The target was a helix-turn-helix domain-containing protein from Micrococcaceae: MLGVNALRTSILRYLALHPEGATSGAIGRDLDVDYRTVWRYLKEIETQGGVTSEQAEGKGQSDRWRVYKLNVDAREEAIQTYLKFLRGS

The starting design was a 94-residue minibinder: SDEEDIATAKGFLKKLKFLLKKMQEAKTLAEKKFWAKQFTRAEYPYFDFADELAAHGKYEANPELQKIGKKIEAVQDESDKLHEKIEAEDEAAN

Folding the sequences together gives this model.
Amino acid sequence: MLGVNALRTSILRYLALHPEGATSGAIGRDLDVDYRTVWRYLKEIETQGGVTSEQAEGKGQSDRWRVYKLNVDAREEAIQTYLKFLRGS
Amino acid sequence: SDEEDIATAKGFLKKLKFLLKKMQEAKTLAEKKFWAKQFTRAEYPYFDFADELAAHGKYEANPELQKIGKKIEAVQDESDKLHEKIEAEDEAAN
Repeated sequence: MLGVNALRTSILRYLALHPEGATSGAIGRDLDVDYRTVWRYLKEIETQGGVTSEQAEGKGQSDRWRVYKLNVDAREEAIQTYLKFLRGS
Repeated sequence: SDEEDIATAKGFLKKLKFLLKKMQEAKTLAEKKFWAKQFTRAEYPYFDFADELAAHGKYEANPELQKIGKKIEAVQDESDKLHEKIEAEDEAAN
């Protein structure tokens, strides 16, 4: 079971690798975690300014269909952190 | 076809209703967690199906699919409440 910081990091890494965005359901399935837990982290991260979201067209009003993306600054930070990892820093 | 899509949607609704009932009837924390997990696992194929319908404009073209989708959403909303209660129970026990 992932800890709080580890899951949050995994969600952000997932979104960095999916610039088109993803729903909590897609993330939950791919990370093998309950999407409701992912959903709570995504709402918290959005409040903090780390991601943005839009309602998906044609699927109704449920928050289950919201598509989340890293904001520009958060994506750049994730990329720089990954590059530092590759260099062994 | 629209008829195949409607039958598939009804199938998801039936399965999710069954799983919701199992969650409601579960007595032990272990049983509750098991059925909650089965419900979530059953939702993932439905999300894929719903994505495909939306991508092809099927909801706008077919009010019956919209109706079934709203019924599925109601089942999911009830399941959310039980998932929350089960999570709270699990945390209190650990």

The site on the target was rich in positive charge, contributed by R29, R36, R40, K59 and R64, and included the aromatic side chains of Y35 and W65. The binder approached it with helices 2 and 3, pairing acidic residues with those charges and resting F47 against target G25, Y35, R64 and W65. Binding was never measured, and all structures and outcomes described here were computed. Each variant was built on, and compared with, the best design so far, termed the incumbent.

## Variant 1: F39E, A54Q, E87T

In binder helix 2, F39 grazed target R36 and A54 lay against target K59, while E87 in helix 3 formed a salt bridge with target R40. The binder with F39E, A54Q and E87T was predicted to underperform the incumbent by a wide margin. E39 paired with R36, Q54 hydrogen-bonded to the backbone of target E57, and binder E73 gained a hydrogen bond to target W65, but T87 made no lasting contact. Losing the R40 bridge may have outweighed these gains, although the mutations were not separated.

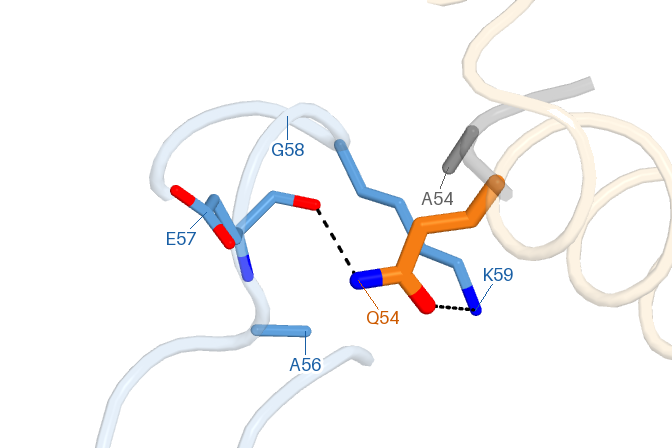
Binder A54Q beside target E57, G58 and K59, with the old side chain in gray, the new one in orange and target residues in blue. Each close-up shows one of several predicted models, with close polar atoms joined by dashes; some don't hold up in repeat predictions, and the text doesn't count them.

## Variant 2: E43Y, Y46L, A54V

Along binder helix 2, E43 hydrogen-bonded to and packed against target Y35 and paired with target R36, while Y46 and A54 touched target W65 and K59, respectively. With E43Y, Y46L and A54V, predicted affinity fell sharply. The binder could not be placed reliably, leaving its contacts unknown. Removal of the carboxylate facing R36 was one plausible cause.

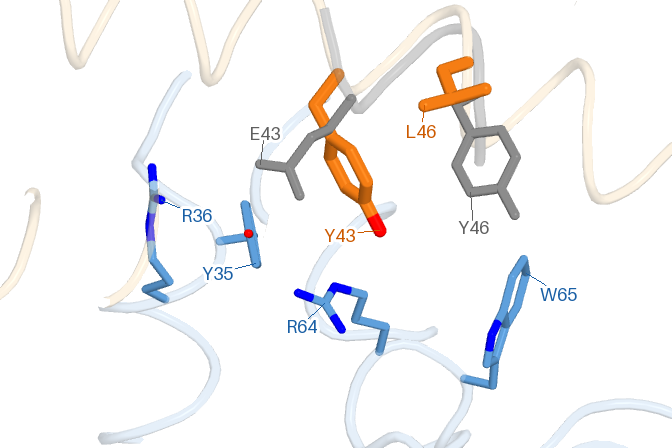
Binder E43Y and Y46L with target Y35, R36, R64 and W65.

## Variant 3: D48L, E73K, E87R

Binder D48 (helix 2) and E87 formed salt bridges with target R29 and R40, and E73 (helix 3) rested on target S62. When D48L, E73K and E87R were introduced, modelled binding declined steeply, and no dependable arrangement emerged. Trading three acids for a leucine and two bases probably made the binder a poor match for the positive site.

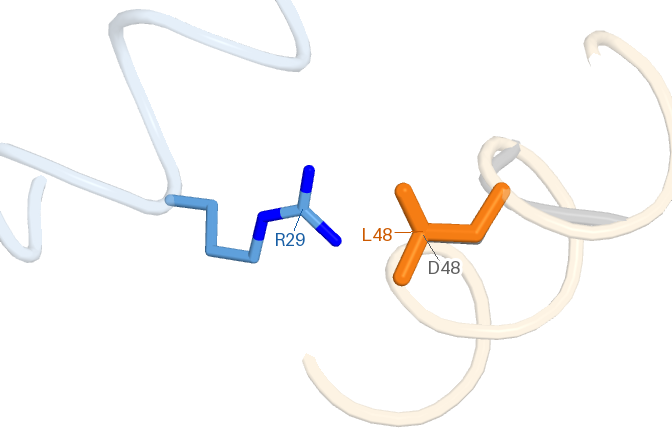
Binder D48L near target R29, with the variant laid onto the earlier design's pose.

## Variant 4: A50M

The methyl group of binder A50, in helix 2, touched target W65. Modelling suggested that, upon A50M, the binder gained affinity, and this variant became the incumbent. M50 kept the W65 contact and also reached target K59. Nearby, binder A54 and E60 met target G58, and binder Y59 met K59. The long, flexible methionine probably filled space between the tryptophan ring and the lysine's hydrocarbon stem, helping that target loop settle against the binder.

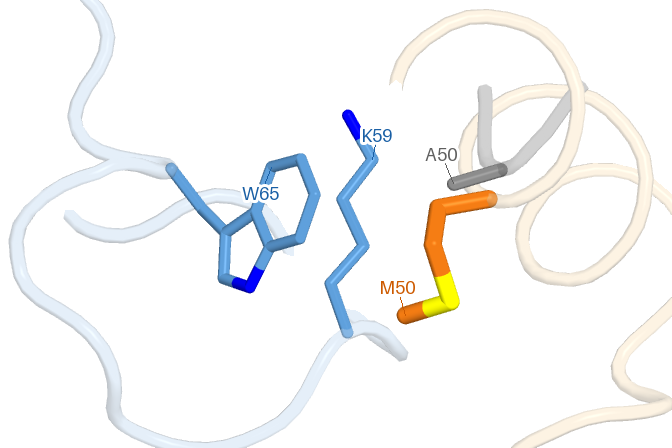
Binder A50M with target K59 and W65.

## Variant 5: W35Y, P45K, E73D

Binder W35 and P45, both in helix 2, had no persistent target contact, whereas E73 lay against target S62. In terms of predicted binding, W35Y, P45K and E73D made the binder superior to the incumbent, and all three were carried forward. Binder Y35 and K45 stayed off the target, D73 only brushed S62, and binder S79 gained a hydrogen bond to target R36. Replacing a proline may have regularized helix 2, but no mutation could be credited individually.

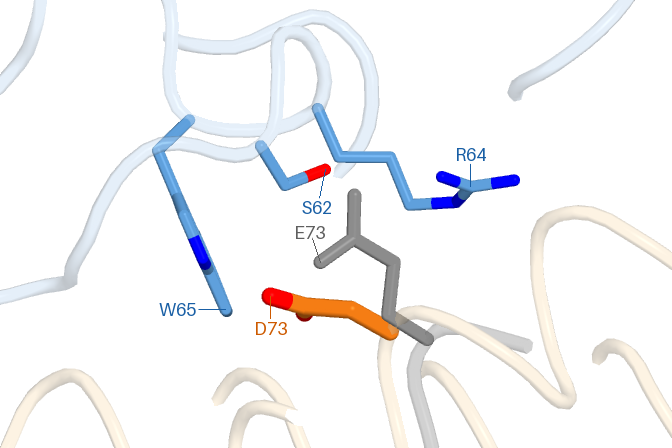
Binder E73D with target S62, R64 and W65.

## Variant 6: F39D, Q76Y, D77Y

Binder F39 skimmed target R36. In helix 3, Q76 held target R64 through packing and a backbone hydrogen bond, and D77 formed a salt bridge with it. The combination of F39D, Q76Y and D77Y was computed to be strongly affinity-reducing. D39 paired with R36 and Y76 contacted target Y35 and R64, but Y77 scarcely reached target S62, and binder S79 lost its bond to R36. The loss of both polar links to R64 was a likely contributor.

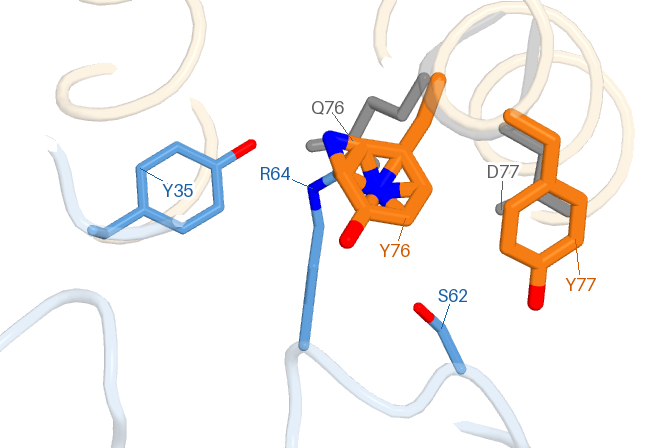
Binder Q76Y and D77Y with target Y35, S62 and R64.

## Variant 7: Q76Y

Q76Y was next made alone, replacing the glutamine that packed against and hydrogen-bonded to target R64. This binder was predicted to underperform the incumbent. Y76 still lay against R64 but lacked the backbone hydrogen bond, perhaps because the ring altered the local spacing. The drop was smaller than in variant 6, suggesting that F39D, D77Y or both had added to that loss.

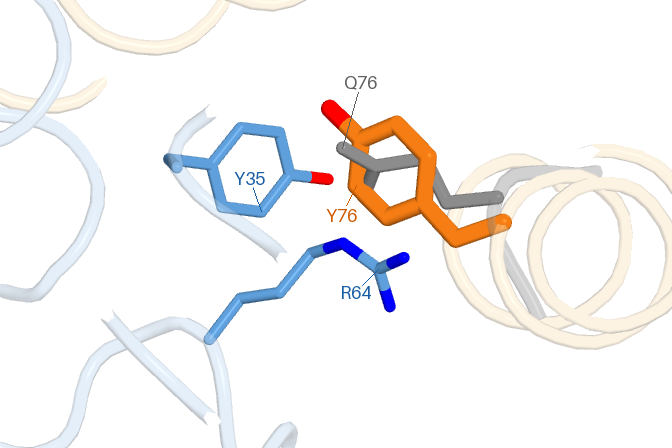
Binder Q76Y with target Y35 and R64.

## Variant 8: E43Q, Y44F, D51Q

In binder helix 2, E43 engaged target Y35 and R36, and D51 paired with target K59. Y44 covered target G25, R29 and Y35 and hydrogen-bonded to the backbone of V33 and Y35. With E43Q, Y44F and D51Q, computed affinity fell greatly, and the binder's position became uncertain. These mutations roughly preserved size but removed two charges and a hydroxyl, suggesting that shape alone was insufficient.

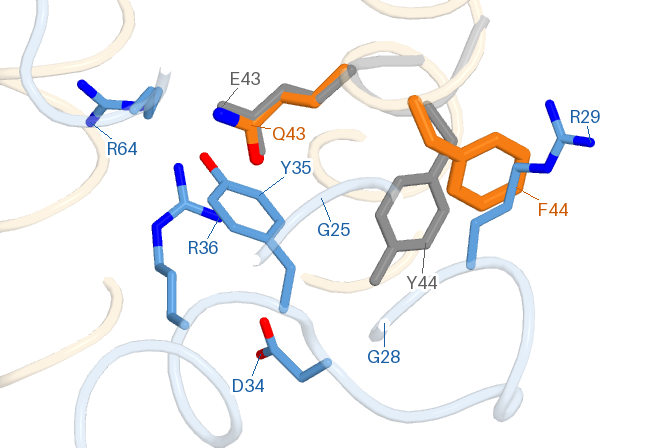
Binder Y44F and E43Q, overlaid on the earlier design's pose, near target G25, R29, Y35 and R36.

## Variant 9: A54S

Binder A54 sat against K59 in a target loop. When A54S was introduced, predicted binding held steady, and the incumbent was retained. S54 preserved that contact and added a hydrogen bond to the backbone of target E57. The new bond may merely have repaid the cost of taking the hydroxyl away from water.

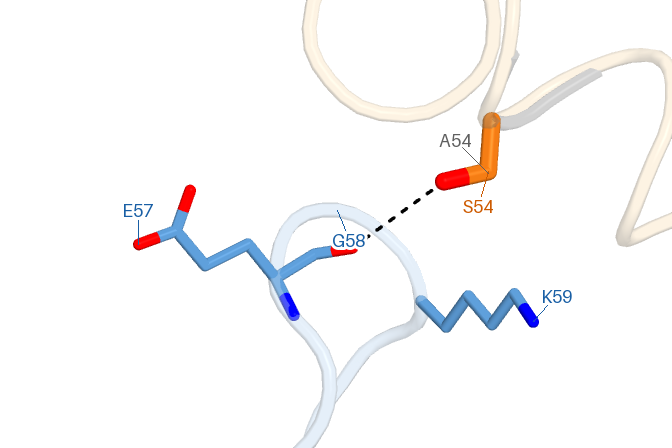
Binder A54S with target E57, G58 and K59.

## Variant 10: D77E

Binder D77 formed a salt bridge with target R64. D77E was modelled as an affinity-neutral change and was not adopted. The longer glutamate made only marginal contact with R64. This particular bridge therefore seemed dispensable, possibly because the negative charge remained nearby and binder D80 also paired with that arginine.

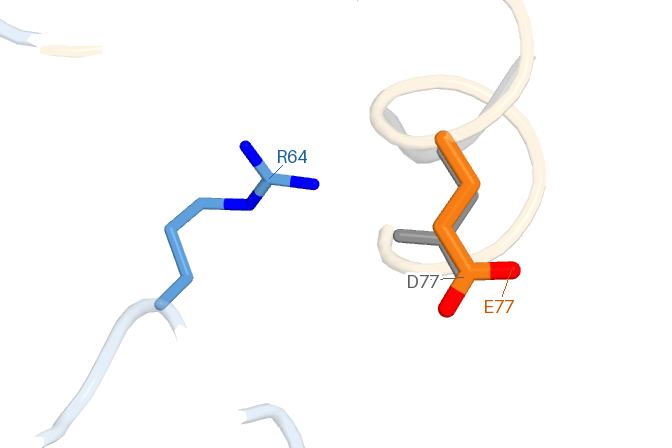
Binder D77E with target R64.

## Variant 11: Y44I, A54M, E60L

Binder Y44 contacted target G25, R29, V33 and Y35, while A54 and the loop residue E60 touched target K59 and G58, respectively. The binder with Y44I, A54M and E60L was expected to fall far short of the incumbent. I44 kept only the packing against Y35, M54 touched G58 and K59, and L60 stayed on G58, while binder M50 lost K59. A branched residue at 44 or crowding by M54 could have been responsible, but neither was tested alone.

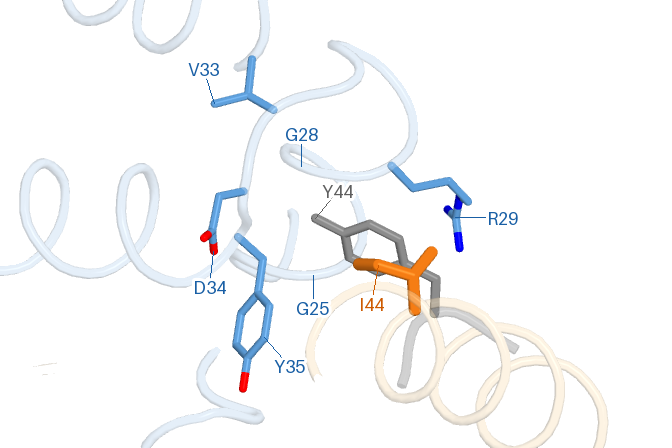
Binder Y44I with target G25, R29, V33 and Y35.

## Variant 12: E43F

Binder E43 combined a hydrogen bond and packing at target Y35 with a salt bridge to target R36. With E43F, predicted affinity fell markedly. F43 lay against target Y35, R64 and W65, and new contacts appeared elsewhere, including a hydrogen bond from binder T40 to target D34. However, the glutamate's polar bonds vanished, binder F47 left Y35, and binder H83 lost its hydrogen bond to R36. Aromatic packing apparently could not replace a well-placed carboxylate.

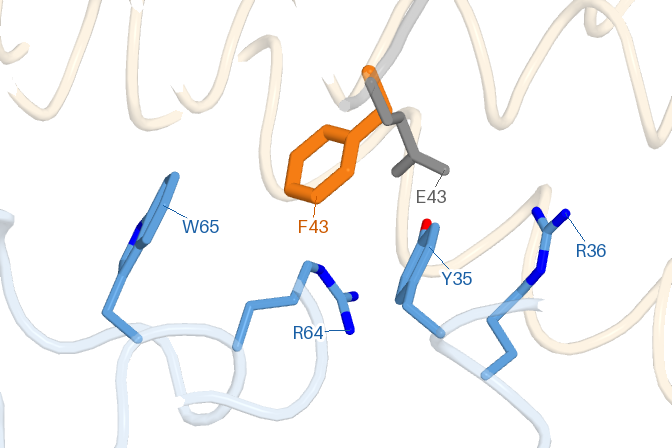
Binder E43F with target Y35, R36, R64 and W65.

## Variant 13: F39M

Binder F39 made only glancing contact with target R36. When F39M was introduced, modelled binding was essentially unchanged, and the mutation was not kept. M39 had no consistent target contact. Binder T40 lost its contacts with target Y35 and R36, while binder Q76 gained a hydrogen bond to target R64, and these shifts may have offset one another.

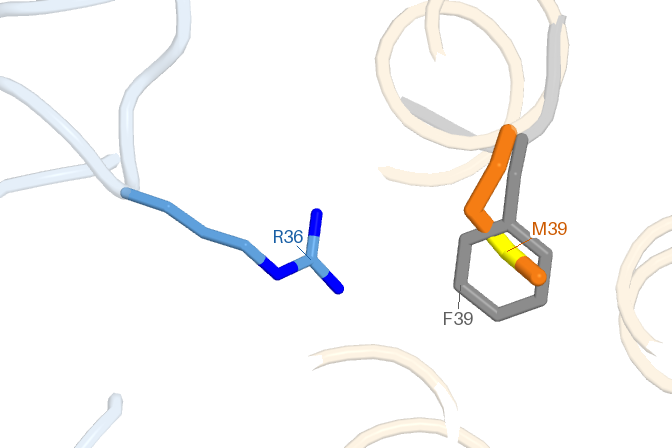
Binder F39M with target R36.

## Variant 14: D48R, D51N, S79Y

Binder D48 and D51 paired with target R29 and K59, and S79 in helix 3 hydrogen-bonded to target R36. Modelling suggested that, upon D48R, D51N and S79Y, the binder lost much of its affinity. No trustworthy complex was obtained. Repulsion between R48 and R29, the missing charge at 51 and the bulk of Y79 were all possible causes.

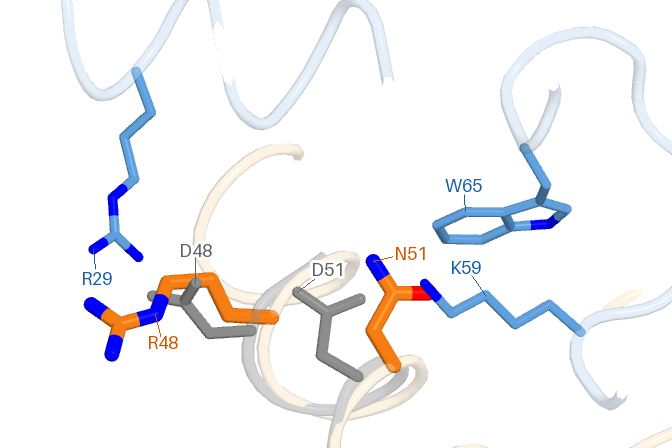
Binder D51N and D48R, superimposed on the earlier design's pose, with target R29, K59 and W65.

## Variant 15: Y44N

Binder Y44 lay across target G25, R29 and Y35 and bonded to the target backbone. In predicted binding, Y44N left the binder on par with the incumbent, which was retained. N44 touched only R29, binder D51 gained a salt bridge to R29, and binder Y46 lost contact with target W65. The new bridge may have compensated for the tyrosine. Its lost contacts were thus an insufficient explanation for variants 8 and 11.

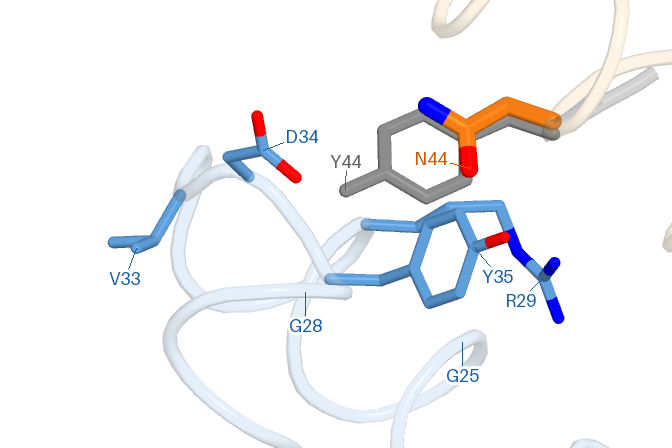
Binder Y44N with target G25, R29, V33 and Y35.

## Variant 16: Y44F, Q76R, D77E

Binder Y44 hydrogen-bonded to the backbone of target V33 and Y35, while Q76 and D77 both engaged target R64. Together, Y44F, Q76R and D77E were predicted to be a strongly affinity-reducing change, and the binding mode was left unresolved. Since D77E alone and loss of the hydroxyl in Y44N had been tolerated, repulsion between R76 and R64 was a reasonable suspect, though F44 or the combination could not be excluded.

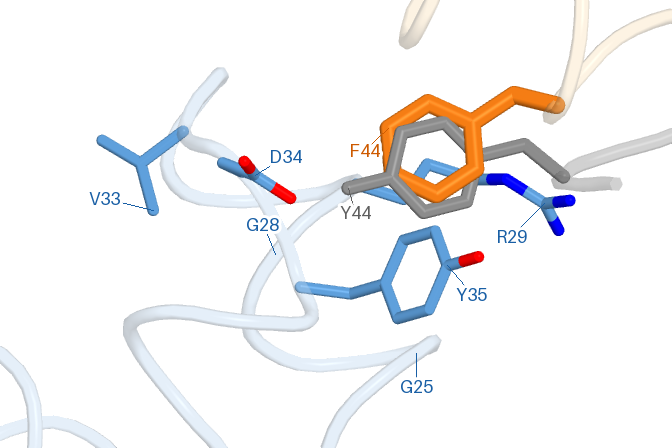
Binder Y44F with target G25, R29, V33 and Y35.

## The resulting design

The best design was variant 5, which carried W35Y, P45K, A50M and E73D and was predicted to bind far better than the starting design: SDEEDIATAKGFLKKLKFLLKKMQEAKTLAEKKFYAKQFTRAEYKYFDFMDELAAHGKYEANPELQKIGKKIDAVQDESDKLHEKIEAEDEAAN

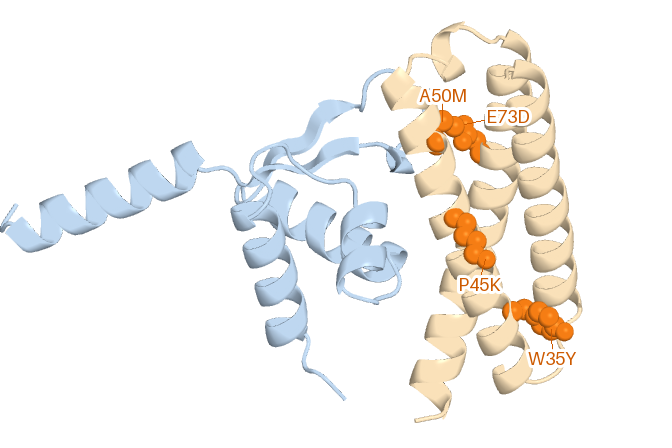
The final complex, with the target in pale blue, the binder in pale orange and side chains that differ from the start as orange spheres.

The predictions favored an acidic binder face surrounding a compact nonpolar patch. The clearest preference was for glutamate at binder position 43, serving both target Y35 and R36. Binder D48, D51, D77, D80 and E87 complemented target R29, K59, R64, R36 and R40, although their charges were removed only in combined mutations and D80 was never varied. Binder Y46, the unvaried F47 and M50 supplied the packing around target W65, with methionine preferred to alanine at 50. Glutamine was favored over tyrosine at 76, and the beneficial set that removed the proline from helix 2 was consistent with a preference for a regular helix.

Binder positions 39, 44, 54 and 77 accepted methionine, asparagine, serine and glutamate, respectively, without predicted gain. The predictions disfavored aromatic residues at 43 and 76, along with combinations that removed interface acids or set positive charges opposite the target's arginines. Additional contacts alone did not reliably improve modelled binding, particularly when they came at the expense of existing polar pairs.